The target is a beta/gamma crystallin from Yoonia, possibly a single domain of the protein.

Target sequence: MLKILLCLMVFASPALAQEPMNATQFETYVEGRTITFLYPGGSTGTESYLTNRRVMWSSQEGICLYGVWYASKGDICFRYDHDPIPKCWRVYLEPDGMRSIFTNNPPYTEIYEMRDRTDPLICHDLNS

Starting nanobody binder, numbered sequentially along the chain: EVQLVESGGGLVQAGGSLRLSCVASGINVEKHFMAWYRQPPGNERDWVATISGDYIAYADSVKGRFTVSRDNAKNTLYLQMNSLEPEDTATYYCWDFFSSIWGQGTLVTVSS

The predicted pose of the binder on its target:
């Protein structure tokens, strides 16, 4: 009986801290938002999450990608137009935002959500 | 505008060597996460090697035979392929992670 307290402490949700986001969790978190990610070396990219799992991504230099995201084998994958190879990420929600690990190939680059900053989506193709 | 142009493919006998080049414009190869992929006839593109800053990695099937490098002054990525085997036959592509741009590919055929 004393040990109900101990059992509660043991399960203190370590699995929640270590589990990657599934499709529903990811969609709920991102849909309708524009989120800037920090890449190694200090570069950033900004992604807008639209309805129907559509995405627009731009670099700080105005490189623009359009596509969709989907879940596959525990990853969140992004298939951008004209690219036959999707970019897949293992995504974890941490207190400071999403931490994403690129899973396609080494060095398995990590990127981080910037909760305190949102860069504008920079795309030069408005109607043309 | 980002553009990648591969060259250096051709027909080579098993045991031979080739060096592929990927000339980039619109990006700086020194600062970008770049990779070589290959597509064997009738198959999907397979990862071959990555170069990102000082980090270099290879697929197990090519370790010890292939070497990736770059020449920052020429904005060019290289793939040195030694001890070629018939199963290395493929179209070889360079790829830039950030822009998601691929080159047009260069065909390597290894005959027995």
């Amino acid at each position: 009986m004393l040990k109900i307290l101990l059992c509660l402490m043991v399960f203190a949700s370590p699995a929640l801290a270590q589990e990657p986001m599934n499709a529903t969790q990811f969609e709920t978190y991102v849909e309708g938002r524009t989120i800037t990610f920090l890449y190694p070396g200090g570069s950033t990219g900004t992604e807008s999450y639209l309805t129907n799992r559509r995405v627009m991504w731009s670099s700080q230099e105005g490189i623009c990608l359009y596509g969709v995201w989907y879940a596959s084998k525990g990853d969140i994958c992004f298939r951008y137009d004209h690219d036959p190879i999707p970019k897949c990420w293992r995504v974890y929600l941490e207190p400071d935002g999403m931490r994403s690990i690129f899973t396609n190939n080494p060095p398995y680059t990590e990127i981080y959500e910037m909760r305190d900053r949102t860069d504008p989506l920079i795309c030069h193709d408005l109607n043309s | 505008e980002v553009q990648l142009v591969e060259s250096g493919g051709g027909l080579v006998q098993a045991g031979g060597s080739l060096r592929l080049s990927c000339v980039a414009s619109g990006i700086n190869v020194e600062k970008h996460f770049m990779a070589w992929y290959r597509q064997p006839p009738g198959n999907e593109r397979d990862w071959v090697a990555t170069i990102s800053g000082d980090y270099i990695a290879y697929a197990d099937s090519v370790k010890g035979r292939f070497t990736v490098s770059r020449d920052n002054a020429k904005n060019t990525l290289y793939l040195q392929m030694n001890s070629l085997e018939p199963e290395d036959t493929a179209t070889y592509y360079c790829w830039d992670f950030f822009s998601s741009i691929w080159g047009q590919g260069t065909l390597v055929t290894v005959s027995s």

Nothing here is measured: all structures and binding effects are computational predictions.

## Design 1

Q: Binder S100, in CDR3, packs on target L65 and D83 and hydrogen-bonds to D83 and K87. Is S100D bad news for predicted binding?

A: Yes, predicted binding suffers. The aspartate forms a salt bridge with target K87 but sits close to the equally negative D83, and the binder shifts. Repulsion probably outweighs the new bridge. The starting design remains the running best.

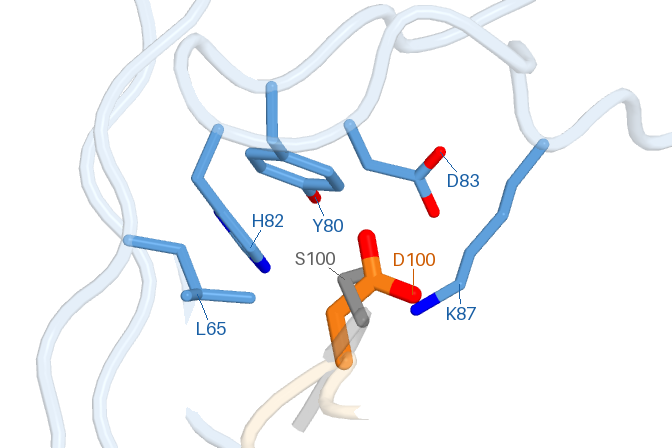
S100D beside target L65, D83 and K87, with the old side chain gray, the new one orange and target residues blue. Here and below, any dashes link polar atoms that lie close in one sampled model; a bond that most other predictions lack is treated as absent in the text.

## Design 2

Q: Binder F98, in CDR3, touches target Y39, S43, W57 and S59, while S100 hydrogen-bonds to target D83 and K87. Claim: F98V+S100H and the running best bind about equally in the model. True or false?

A: False; the variant is predicted to bind better and becomes the running best. V98 keeps target Y39 and S43 and gains a backbone hydrogen bond to W57. H100 packs on target W57, L65 and Y80. The smaller valine may let the backbone approach while histidine covers an aromatic patch, but neither change can be credited alone.

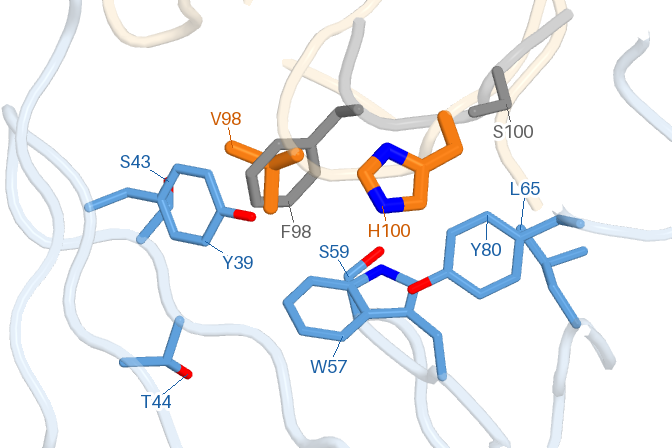
F98V+S100H among target Y39, S43, W57, L65 and Y80.

## Design 3

Q: Binder S99, in CDR3, only grazes target S59, Q60 and L65. Compared with the running best, does S99W improve predicted binding?

A: No, it declines sharply, and the change is dropped. The model cannot place this binder with confidence, so there are no new contacts to read. Tryptophan may be too bulky here.

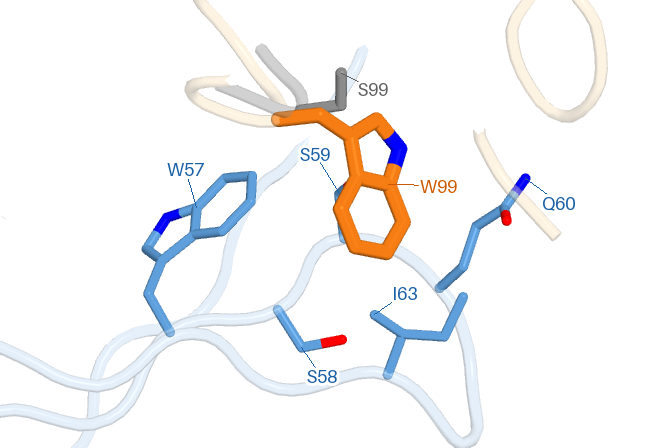
S99W near target W57, S59, Q60 and I63.

## Design 4

Q: Binder K31, in CDR1, makes no lasting contact, and F97, in CDR3, packs on target Y39, W89, F102 and T109. Is predicted binding impaired by K31Y+F97W?

A: Yes, severely, so neither is kept. Y31 gains a backbone hydrogen bond to target S43, and W97 touches the same residues as before. Elsewhere, binder E1 and Y55 lose target I63 and P107, respectively. These contacts do not explain so large a drop or single out either change.

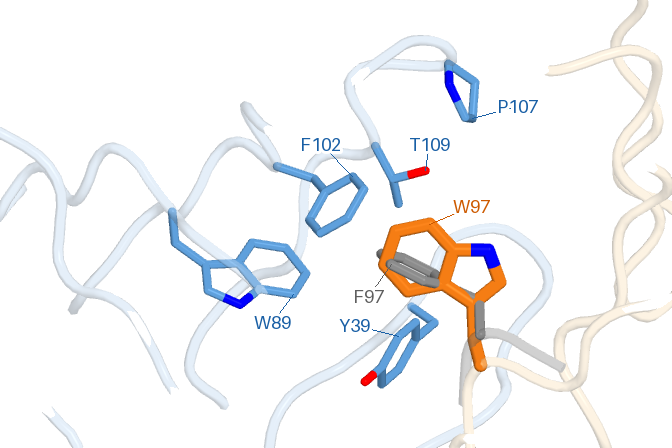
F97W against target Y39, W89, F102 and T109.

## Design 5

Q: Binder S52, in CDR2, has no consistent contact with the target. Does S52T leave predicted binding unchanged?

A: No, it goes up, and S52T joins the running best. Threonine packs on target P107. Its extra methyl group may suit the nonpolar proline ring, though one small contact is thin evidence for a cause.

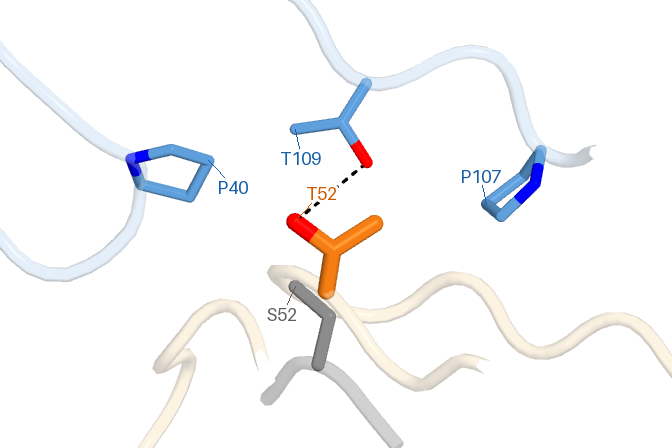
S52T near target P40, P107 and T109.

## Design 6

Q: Binder S99 still just brushes target S59, Q60 and L65. Is S99Y bad news for predicted binding?

A: Yes, it suffers badly, and serine stays. Tyrosine packs on target S59, E61 and I63, but binder V2 loses its packing and backbone hydrogen bond with target Q60. Making room for the ring may disturb the surrounding fit.

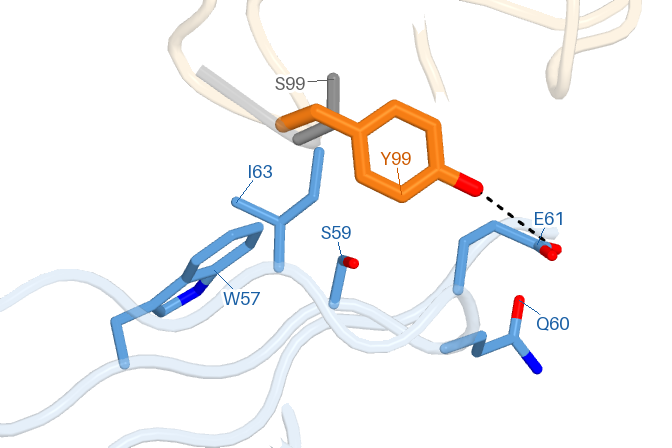
S99Y beside target S59, Q60, E61 and I63.

## Design 7

Q: Binder S99 and its CDR3 neighbor I101 both lightly touch target Q60. Claim: S99L+I101T and the running best bind about equally in the model. True or false?

A: False; the variant is predicted to bind far worse and is set aside. L99 packs on target S59 and Q60, while T101 makes no steady contact. A greasy leucine may fit poorly against these polar residues, although I101T could share the blame.

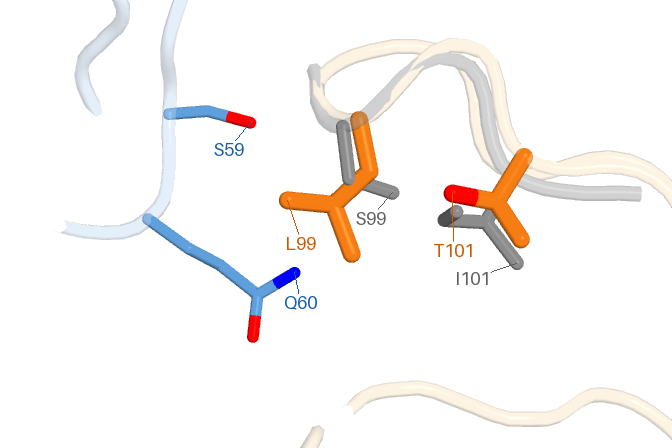
S99L+I101T near target S59 and Q60.

## Design 8

Q: Binder S99 lies at the edge of contact with target S59, Q60 and L65. Does S99R improve predicted binding over the running best?

A: No, it declines, and the change is not kept. Arginine packs on target Q60 without forming a salt bridge. Its flexibility may make it less disruptive than the rings, but the position seems to prefer a small residue.

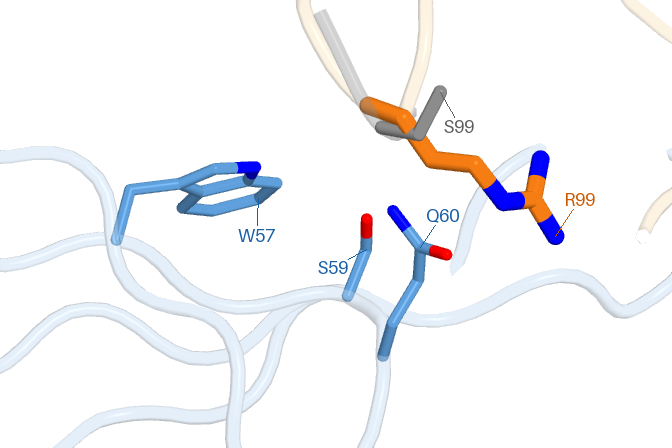
S99R near target W57, S59 and Q60.

## Design 9

Q: Binder V98 packs on target Y39 and S43, with a backbone hydrogen bond to W57. Binder H100 rests on target W57, L65 and Y80. Is predicted binding impaired by V98F+H100N?

A: Yes, heavily, and the running best stands. F98 packs on target W57 but lacks the backbone bond. N100 hydrogen-bonds to target K87 while giving up W57 and Y80, and the binder shifts. The pair undoes much of what Design 2 gained, which plausibly explains the loss.

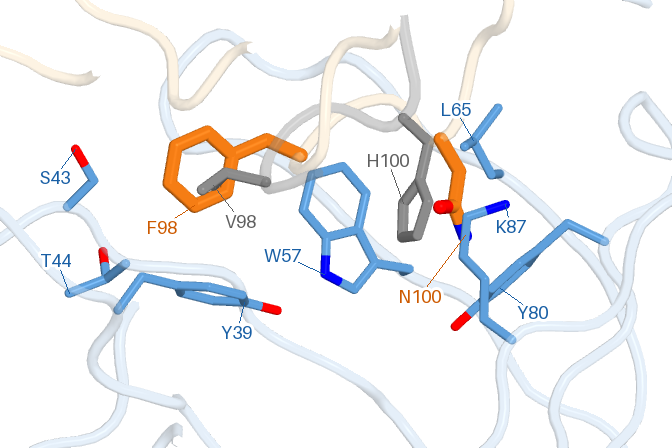
V98F+H100N among target Y39, W57, L65, Y80 and K87.

## Design 10

Q: Binder F33, in CDR1, packs on target P40 and T109. Does F33W leave predicted binding unchanged?

A: No, it rises, and F33W is carried forward. Tryptophan keeps both contacts and also reaches target Y39, W89, F102 and I111, while binder W95 gains packing on target D83. The larger ring probably covers a hydrophobic surface that phenylalanine left partly bare.

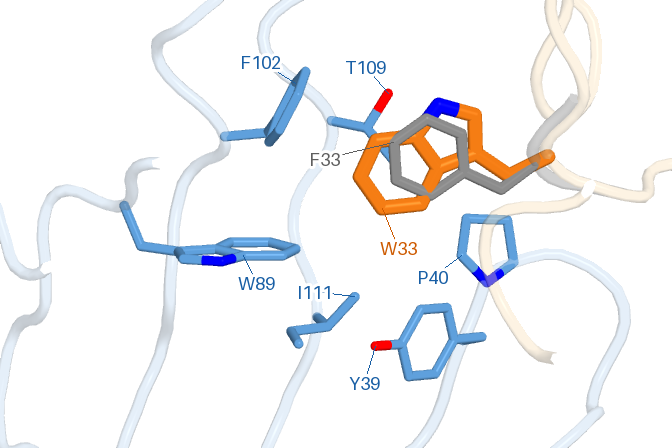
F33W against target Y39, P40, W89, F102, T109 and I111.

## Design 11

Q: Binder V98 touches target Y39 and S43, and its backbone hydrogen-bonds to target W57. Is V98P bad news for predicted binding?

A: No, it is neutral news, and valine stays. Proline preserves all these contacts. Because proline has no backbone NH, the bond to target W57 presumably uses the binder's carbonyl oxygen.

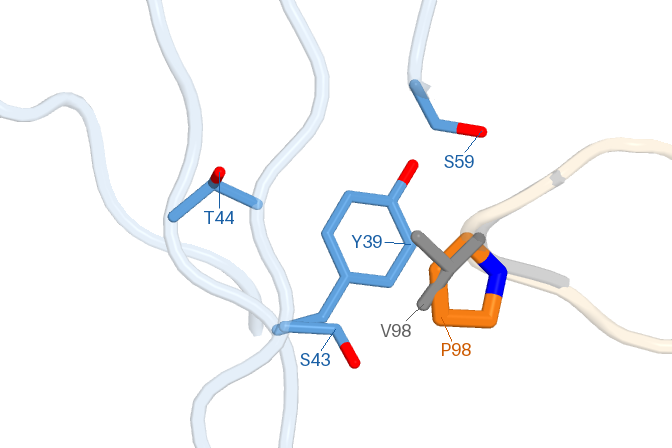
V98P near target Y39, S43, T44 and S59.

## Design 12

Q: Binder V98 again starts against target Y39 and S43, bonded through its backbone to W57. Claim: V98L and the running best bind about equally in the model. True or false?

A: True, predicted binding is about equal, so valine is retained. Leucine keeps target Y39 and the backbone bond, trading S43 for S59. Gains and losses elsewhere seem to cancel. The position appears to accept several aliphatic shapes.

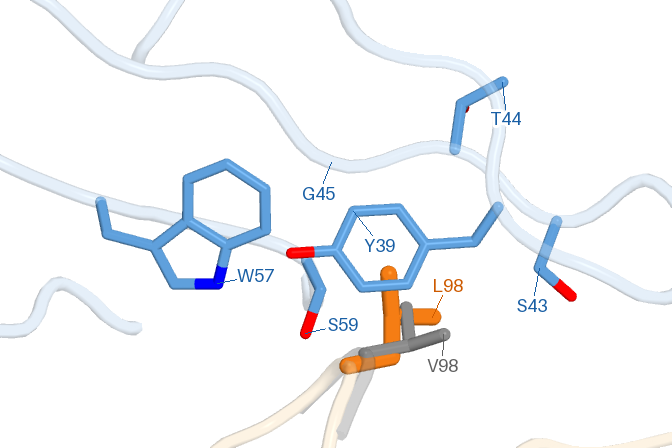
V98L among target Y39, S43, W57 and S59.

## Design 13

Q: Binder Y55, in CDR2, packs on target P107. Binder H100 packs on target W57, L65 and Y80, with a backbone hydrogen bond to H82. Does Y55D+H100W improve predicted binding over the running best?

A: No, it declines, and both changes are dropped. D55 still touches target P107, and W100 keeps histidine's contacts and adds K87. The contacts offer no clear cause; aspartate may be a poorer partner for proline, or tryptophan may be crowded.

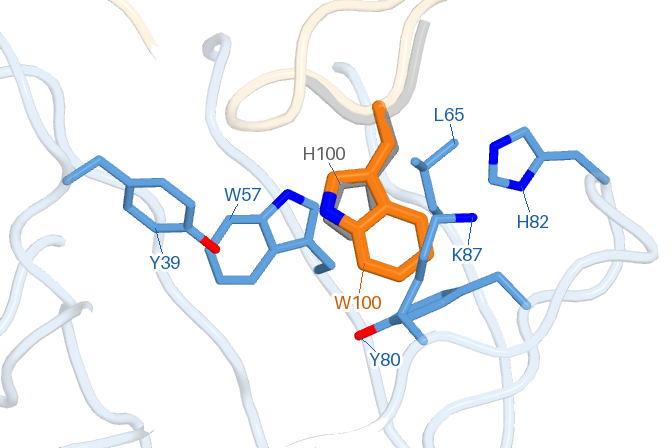
H100W among target W57, L65, Y80, H82 and K87.

## Design 14

Q: Binder V98 packs on target Y39 and S43, and H100 on target W57, L65 and Y80. Is predicted binding impaired by V98S+H100Y?

A: Yes, greatly, so the running best holds. S98 adds hydrogen bonds to target S43 and S59. Y100 hydrogen-bonds to target Y39 but leaves L65. New polar bonds must compete with water and may not repay the lost nonpolar packing, though the two effects cannot be separated.

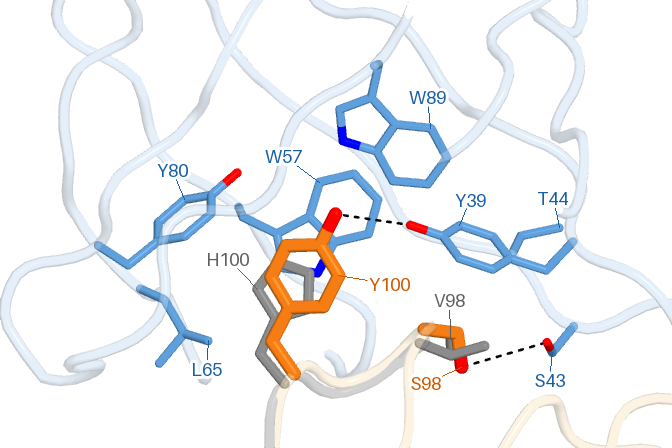
V98S+H100Y among target Y39, S43, W57, L65 and Y80.

## Design 15

Q: Binder T50, in CDR2, hydrogen-bonds to target N105 and packs on P107, while binder S99 skims target S59, Q60 and L65. Does T50K+S99N leave predicted binding unchanged?

A: No, it falls steeply, and neither change is kept. No reliable binding arrangement emerges. Lysine may be too long to replace threonine here, but every earlier enlargement of binder S99 also accompanied a loss, so either could be responsible.

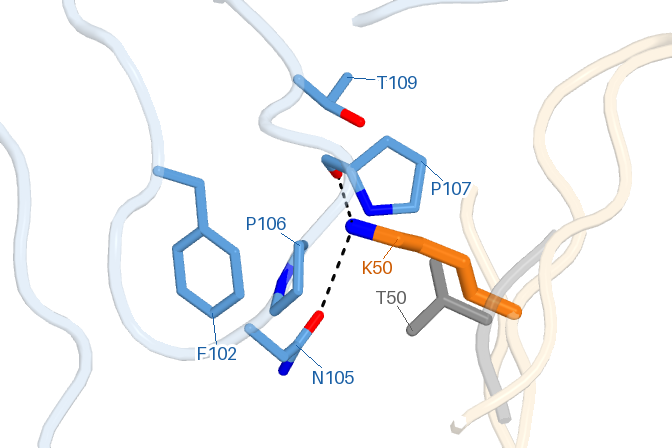
T50K near target F102, N105, P106 and P107.

## Design 16

Q: Binder T52 now packs on target P107 and T109. Is the reversion T52S bad news for predicted binding?

A: No, it is about neutral, and threonine stays. Serine loses target P107 but still packs on T109 and adds a hydrogen bond to it. That bond may compensate, so the advantage seen in Design 5 seems modest or dependent on its surroundings.

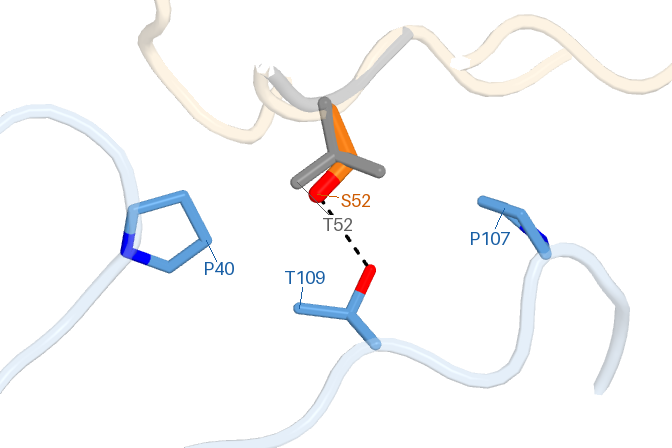
T52S near target P40, P107 and T109.

## What the predictions favor

The best overall is Design 10, carrying F33W+S52T+F98V+S100H. It has a confidently modelled interface and is predicted to bind far better than the start.

Final sequence: EVQLVESGGGLVQAGGSLRLSCVASGINVEKHWMAWYRQPPGNERDWVATITGDYIAYADSVKGRFTVSRDNAKNTLYLQMNSLEPEDTATYYCWDFVSHIWGQGTLVTVSS

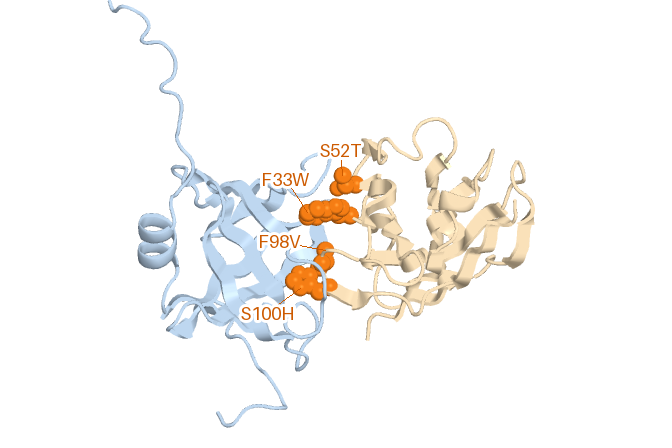
The whole final complex, with the target pale blue, the binder pale orange and the changed side chains as orange spheres.

The predictions favor a large aromatic at binder position 33, covering target Y39, W89, F102 and I111, with binder F97 also on target F102. Position 98 suits valine, proline or leucine, each retaining the backbone bond to target W57. Histidine at 100, against target W57, L65 and Y80, features in the best design, although its contribution is never isolated.

Along the target's N105–P107 loop, the favored binder keeps W47, T50 and Y55, with a small threonine or serine at 52. Binder framework residues V2 and W102 hold target Q60 and D83, respectively.

The predictions argue against enlarging binder S99 and against placing a negative charge at 100, beside target D83. They also discourage trading nonpolar packing at 98 and 100 for extra hydrogen bonds, though that evidence comes from paired changes.